# Substitutions at the interface between a minibinder and an eL8-family protein

An arginine projects from a helix of the target, a ribosomal protein eL8/eL30/eS12/Gadd45 domain-containing protein from Bacillota, and the 94-residue starting minibinder surrounds it with acidic and nonpolar side chains. All structures and binding effects described here are computed, not measured.

Target sequence: MPYARISQARKKTVGSRQTLKAVERGQAKVVFVAADAESWVTEPIVQAAKERGIPVEVVPSMKELGRACGIEVNCASAAVLED

Starting binder: EEEDEFDIFMDIIENYLQALAKKRDKKGIEKFKKIFKRESEKFESVDNDPALVSLFKKYIKKFSKANTVSELFKLFEELEKDGDKILEKERKLQ

The two are predicted to dock like this:
């Protein structure tokens, strides 16, 4: 199940600012970005993750990503910090 | 720790703004204004950075004048830049 890792993570970021900072700090193990999010939000995160060799999972829906992260709203990006 | 709280706040607001962009309805614009005010009051209630509290109160007024989703996104970008400047200045004063 593609969302199980983020939904079951012991430590994660939910939201693009927190996710980008975790990637830049070397704390992110995997990054999720929603394909239906605005590109200006997700492009910096994808680029930062690629530069650091961090896997990026592109998921189809901000709604589903938000739900997997345990929030009631859309989520453009999230990261697993500790499984 | 002020940076972490600012990041959390801005991500909450961004998530609501992204949801609004998908629907693009007038009720959503007014709901966003209420959510921003509510979240700003929560931020203030836990004795957070007074410079950021003041900034958010300024933006409650600015958002109240917005009538389109495009205006909300523009104001959100301005808020983000202003908050980052405050935090940068505070780091330099260490």
């Amino acid at each position: 199940m593609p969302y199980a890792r983020i939904s079951q993570a012991r430590k994660k970021t939910v939201g693009s600012r927190q996710t980008l900072k975790a990637v830049e700090r070397g704390q992110a193990k995997v990054v999720f970005v929603a394909a239906d999010a605005e590109s200006w939000v997700t492009e910096p995160i994808v680029q930062a993750a690629k530069e650091r060799g961090i896997p990026v999972e592109v998921v189809p829906s901000m709604k589903e990503l938000g739900r997997a992260c345990g929030i009631e709203v859309n989520c453009a990006s999230a990261a697993v910090l500790e499984d | 720790e002020e940076e972490d709280e600012f990041d959390i706040f801005m991500d909450i607001i961004e998530n609501y703004l992204q949801a609004l962009a998908k629907k693009r309805d007038k009720k959503g614009i007014e709901k966003f204004k209420k959510i921003f005010k509510r979240e700003s009051e929560k931020f203030e209630s836990v004795d957070n950075d007074p410079a950021l509290v003041s900034l958010f109160k300024k933006y409650i007024k600015k958002f109240s004048k917005a009538n389109t989703v495009s205006e909300l996104f523009k104001l959100f970008e301005e808020l983000e830049k202003d908050g980052d400047k405050i935090l940068e200045k505070e780091r330099k004063l260490q």

The arginine, target R17, forms salt bridges with D7 on binder helix 1 and with E80 and D84 on helix 4, while binder F6 and M10 lie against it. Binder D11 and E14 hydrogen-bond to the start of the same target helix. The remainder of helix 1 runs toward target M62, V73 and N74, and binder F73 on helix 4 meets target W40. Each candidate is made from, and compared with, the best design so far, called the baseline.

## The surroundings of target R17 and N74

The F6→Y + D7→T candidate is predicted to underperform the baseline by a wide margin and is discarded. On helix 1, F6 rests against target R17, and D7 pairs with the charges of target R17 and K21. Threonine cannot form such salt bridges, a plausible cause, but the candidate has no reliable modelled placement and the tyrosine may also contribute.

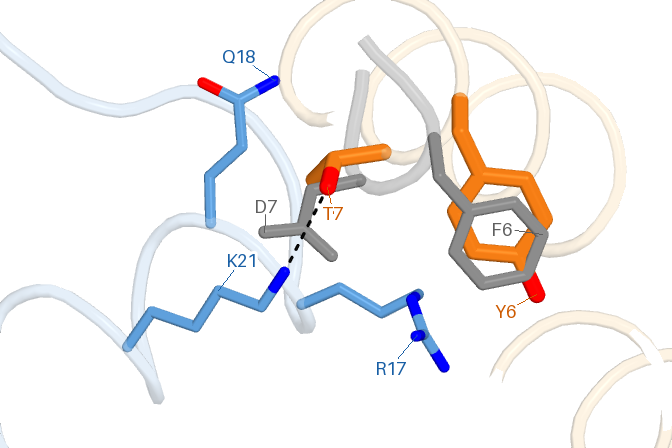
F6→Y + D7→T near target R17, Q18 and K21, with old side chains in gray, new ones in orange and target residues in blue. Here and below, any dashes link polar atoms that lie close in one sampled model; some don't hold up in repeat predictions, and the text doesn't count them.

Following K22→E + E80→H, predicted binding is reduced, and the baseline stands. Binder loop position 22 exchanges contact with target M62 for a hydrogen bond to target N74. On helix 4, H80 hydrogen-bonds to target R17 and touches W40, but the salt bridge is gone. New contacts elsewhere, including a salt bridge from binder D4 to target R25, apparently do not compensate.

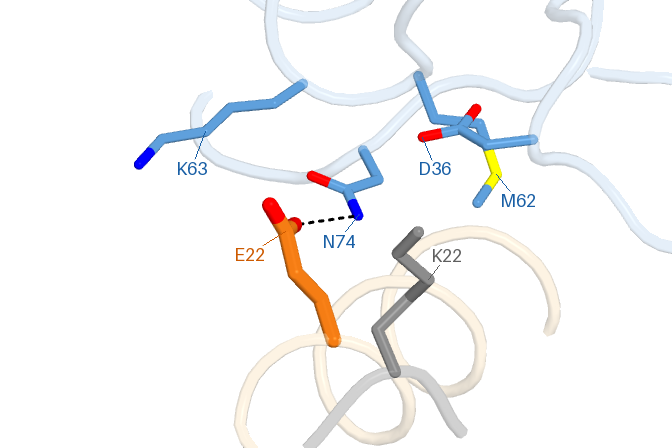
K22→E with target D36, M62, K63 and N74.

The E14→M + D84→E candidate shows much poorer computed binding and is set aside. Methionine cannot reproduce the hydrogen bond from binder E14 to target S16, while glutamate lengthens the acidic side chain that reaches target R17 from position 84. With no dependable model of the complex, the loss cannot be assigned to either.

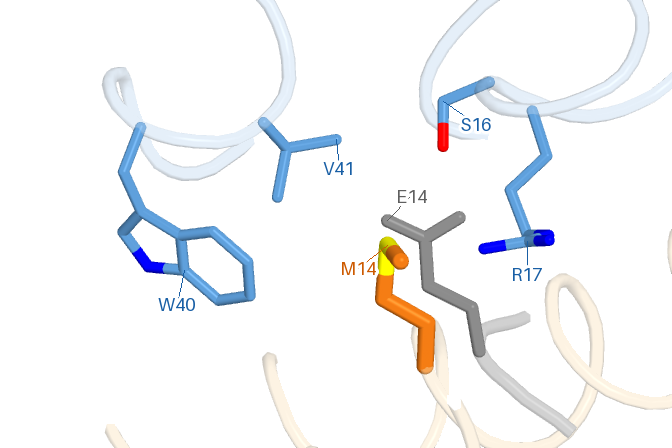
E14→M with target S16, R17, W40 and V41.

Introduced into the baseline, N15→Q + A19→S produces a predicted gain in binding, and both substitutions are carried forward. These helix 1 positions face a target loop, where Q15 preserves contact with V73 and N74. Serine adds a hydroxyl that hydrogen-bonds to the N74 backbone, which alanine only touches. That bond may explain the gain, although neither substitution is tested alone and binder F76 also comes against target W40.

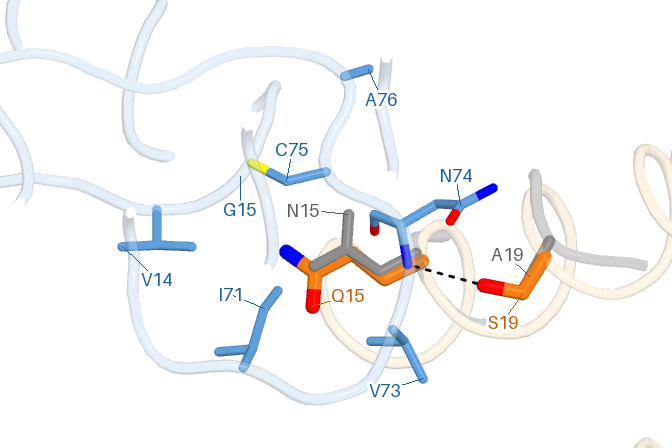
N15→Q + A19→S with target V14, I71, V73 and N74.

## The helix at target S16 and the flank at W40

In predicted binding, E14→Q + E80→S underperforms the new baseline and is not retained. Binder Q14 still hydrogen-bonds to target S16, and S80 offers target R17 a hydrogen bond in place of a salt bridge. Because both partners remain engaged, the loss of negative charge near the arginine is a reasonable explanation.

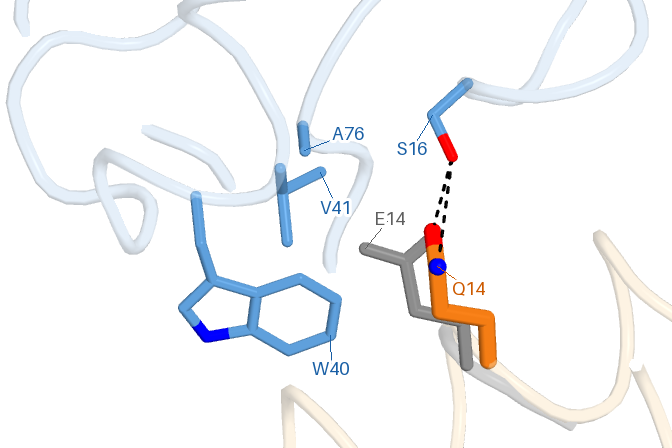
E14→Q with target S16, W40, V41 and A76.

Following D11→V + K22→M, computed binding is sharply reduced, leaving the baseline in place. Binder D11 hydrogen-bonds to the backbone of target S16, R17 and Q18, as carboxylates often do at the exposed amides of a helix's first turn. Valine cannot do this, and methionine cannot keep the salt bridge that binder K22 now makes with target D36. Either loss could matter, and the candidate's position on the target is uncertain.

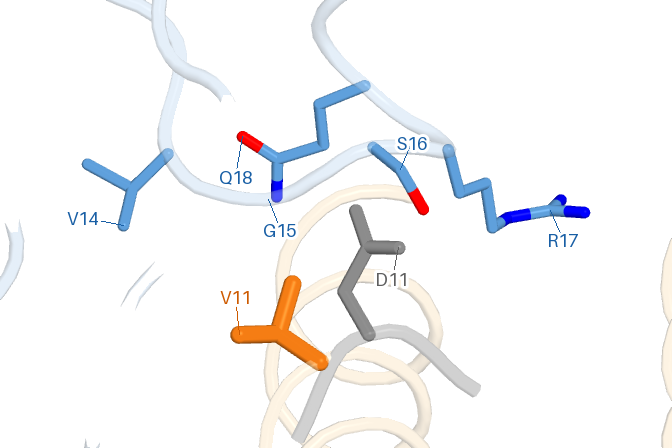
D11→V with target G15, S16, R17 and Q18.

The D7→M + D84→Y candidate shows far poorer predicted binding and is dropped. It removes acidic partners of target R17 from binder helices 1 and 4 together, along with the pairing of D7 with target K21. No trustworthy arrangement emerges, so lost charge complementarity is an inference from the old contacts alone.

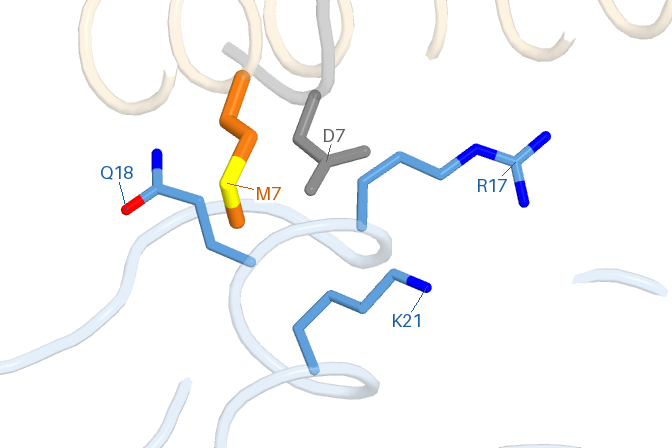
D7→M with target R17, Q18 and K21.

On its own, E77→K produces a gain in modelled binding and joins the baseline. The glutamate on helix 4 has no persistent contact with the target, whereas lysine lies against target W40. An indole ring can accommodate both the aliphatic stem and the positive tip of lysine, which probably accounts for the benefit.

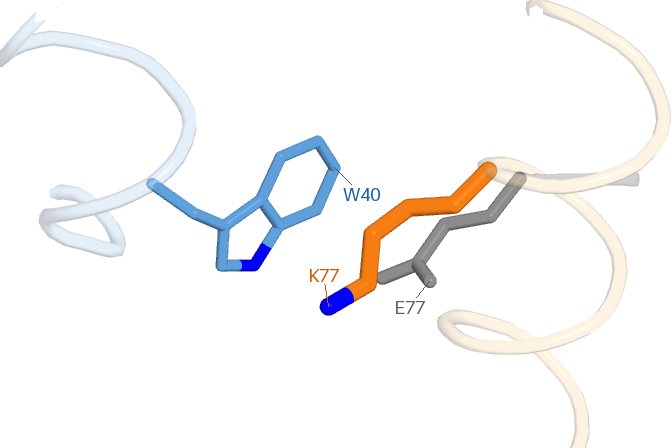
E77→K with target W40.

The D7→G + D84→Y candidate is expected to fall far short of this baseline and is discarded. Salt bridges from these positions give way to glancing contacts with target R17, and glycine may also destabilize helix 1. Binder D11 and E14 pair with the arginine instead, but F6 leaves it and D11 loses a hydrogen bond to target Q18. Nearby acids thus seem unable to stand in for the original ones.

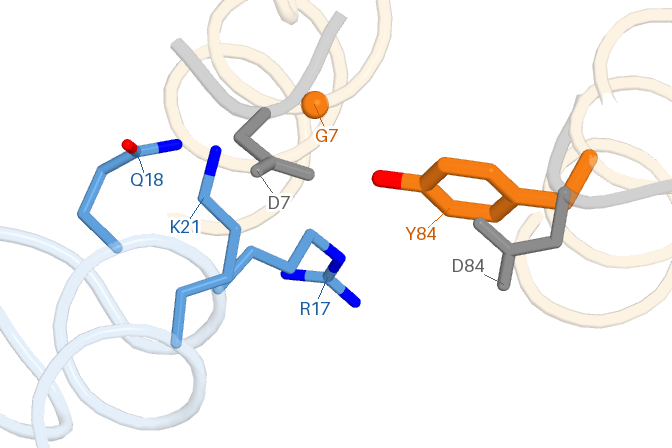
D7→G + D84→Y with target R17, Q18 and K21.

Following D11→M + F73→E, predicted binding is greatly reduced, and neither substitution is kept. Binder M11 gives up the hydrogen bonds to the start of the target helix and only grazes target V14, G15 and V73. Binder E73 hydrogen-bonds to target W40 but brings a negative charge close to target E38. Both changes could be costly, as could the accompanying loss of the bond from binder S19 to target N74.

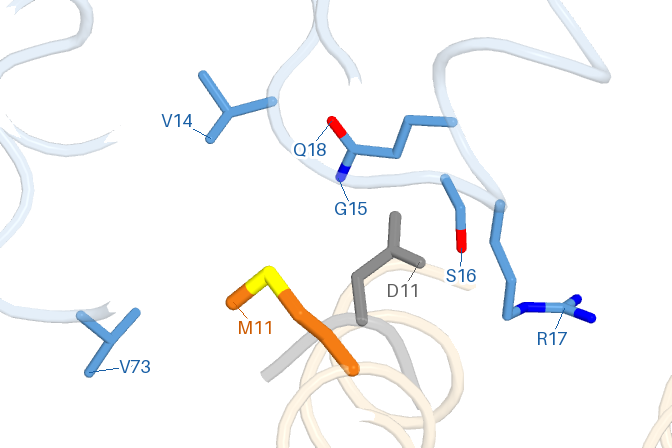
D11→M with target V14, G15, S16, R17, Q18 and V73.

## Helix 1 and the surface around target V41 and M62

The I8→K + Q18→A candidate shows essentially unchanged computed binding, so the baseline stays. Binder position 8 only brushes target Q18 as either isoleucine or lysine. At binder position 18, alanine touches target M62 just as glutamine does, suggesting that the glutamine amide contributes little.

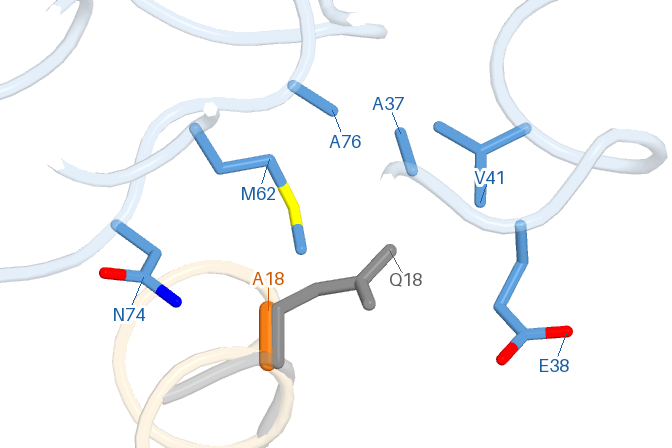
Binder Q18→A with target V41, M62, N74 and A76.

Placed in the baseline, E14→Y produces a predicted loss in binding and is not adopted. The ring reaches target W40 and V41, but the hydrogen bond to target S16 disappears, as does the contact of binder F73 with W40. Added nonpolar contact here appears to be a poor exchange for the carboxylate.

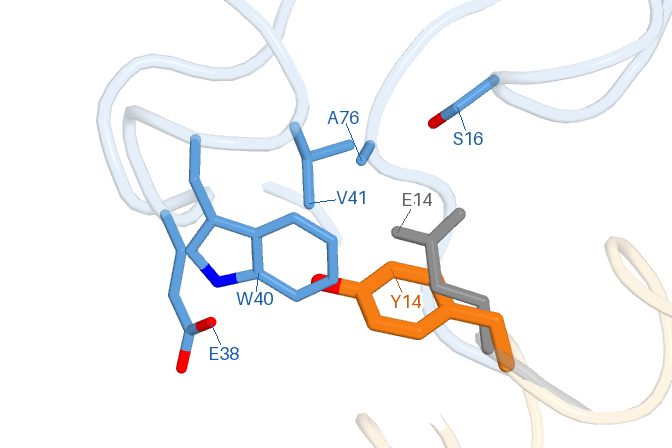
E14→Y with target S16, E38, W40 and V41.

The Q18→F + F73→K candidate is modelled to outperform the baseline and replaces it. Where binder Q18 meets only target M62, phenylalanine spans a hydrophobic patch formed by target W40, V41, M62 and A76, and its backbone hydrogen-bonds to N74. On helix 4, K73 trades the ring's contacts with target E38 and W40 for a salt bridge to E38. Both changes suit their surroundings, and this comparison does not separate them.

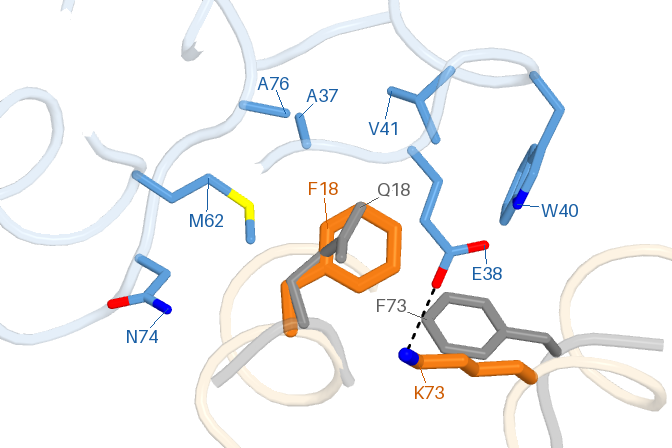
Binder Q18→F + F73→K with target E38, W40, V41, M62, N74 and A76.

Following F18→V, expected binding is reduced, so phenylalanine remains. Valine touches target M62 and N74 but does not reach W40, V41 or A76. Since binder K73 is still present, the comparison shows a contribution from F18 itself, probably because its ring is large enough to cover the patch.

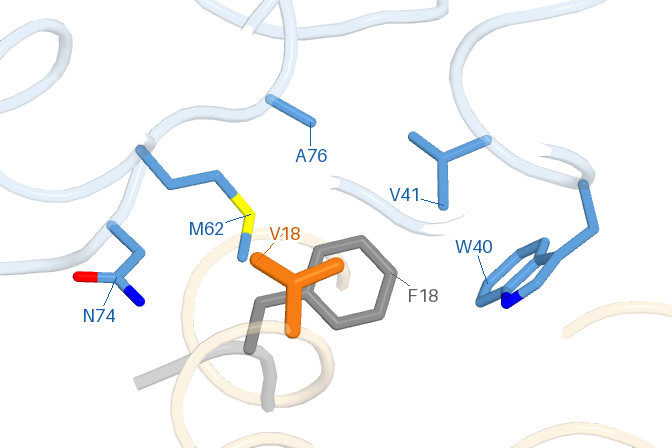
F18→V with target W40, V41, M62, N74 and A76.

The E14→R candidate shows much poorer predicted binding and is set aside. Arginine loses the hydrogen bond to target S16 and makes only marginal contacts, while binder F18 slips off target A76. A positive charge beside target R17 may explain why the penalty is larger than that seen with tyrosine.

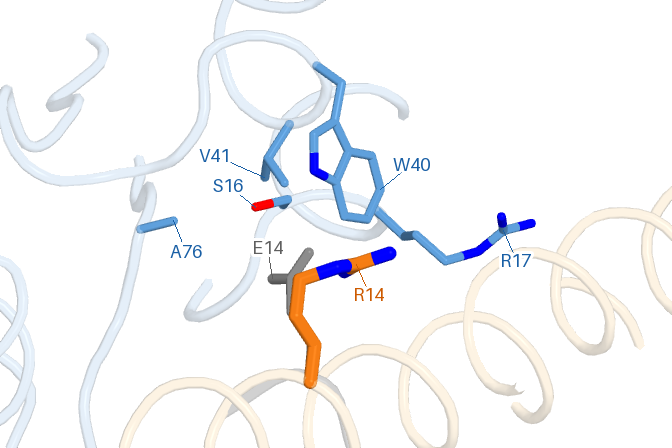
E14→R with target S16, R17, W40 and V41.

## Along helix 1 to the adjoining loop

Introduced alone, I8→Q produces no appreciable change in computed binding and is not carried forward. Isoleucine and glutamine both rest against target Q18, so this contact seems indifferent to polarity.

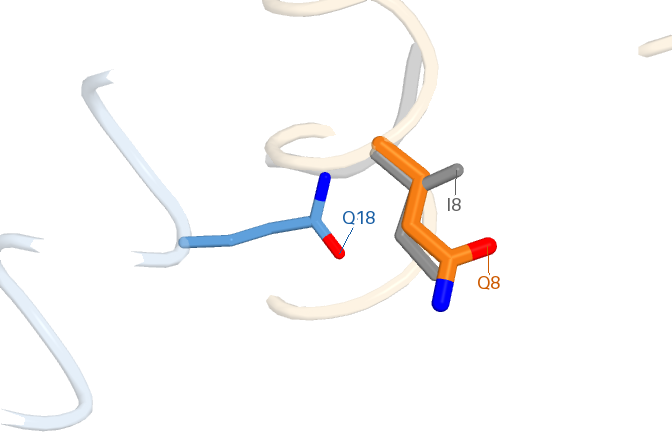
I8→Q with target Q18.

The I8→Q + F18→D candidate is predicted to underperform the baseline, which is retained. Binder D18 keeps the contact with target M62 and the backbone hydrogen bond to N74, but loses W40, V41 and A76. As I8→Q alone is about neutral, the likely cause is a short, charged side chain facing a hydrophobic surface.

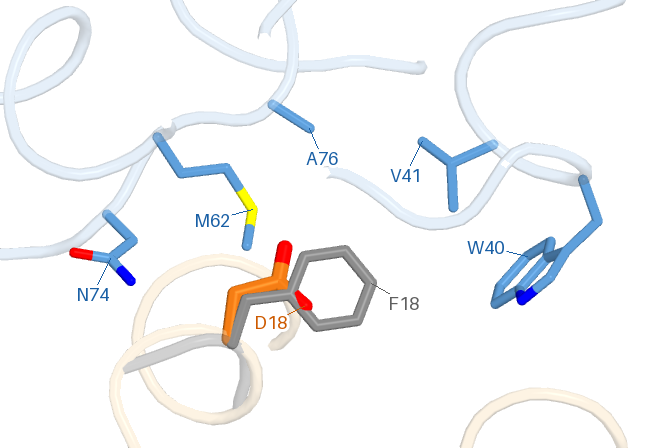
F18→D with target W40, V41, M62, N74 and A76.

Following K23→L, modelled binding is practically unaltered, and the baseline keeps its lysine. Neither side chain at this binder loop position engages the target consistently. Binder E80 settles against target R17 and binder F18 loses touch with target A76, with no evident net effect.

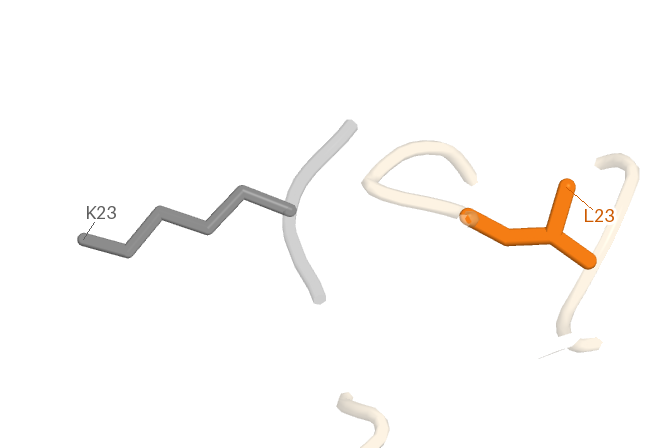
K23→L, with the old binder superimposed on the new pose and no target residue near enough to draw.

## The interface as a whole

The best design carries N15→Q + Q18→F + A19→S + F73→K + E77→K. Its predicted binding is far better than that of the starting binder, and its interface is modelled with confidence.

Final binder: EEEDEFDIFMDIIEQYLFSLAKKRDKKGIEKFKKIFKRESEKFESVDNDPALVSLFKKYIKKFSKANTVSELKKLFKELEKDGDKILEKERKLQ

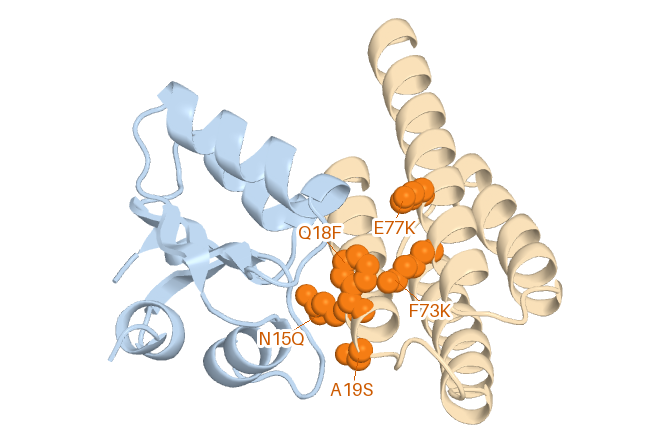
The final complex, with the target in pale blue, the binder in pale orange and side chains that differ from the start as orange spheres.

The predictions favor an acidic surround for target R17, supplied by binder D7, E80 and D84, with F6 and M10 alongside. They also favor an aspartate at binder position 11 to cap the target helix and a glutamate at position 14 to hydrogen-bond to target S16. Of these acids, only E14 is tested by single substitutions; support for the others comes from paired changes.

Beyond this polar center, the models prefer a large aromatic side chain at binder position 18, covering target W40, V41, M62 and A76, and a lysine at position 77 against W40. Binder Q15 and S19 are favored as a pair, hydrogen-bonding to the backbone of target V14 and N74, respectively. Binder K73 complements target E38, although its separate contribution is unknown. Positions 8 and 23 tolerate the replacements tried.

The predictions argue against stripping acids from around target R17, making binder position 11 nonpolar, placing a bulky or positive residue at position 14, or replacing the ring at position 18 with a small side chain. More tentatively, they disfavor an acid at position 73, next to target E38.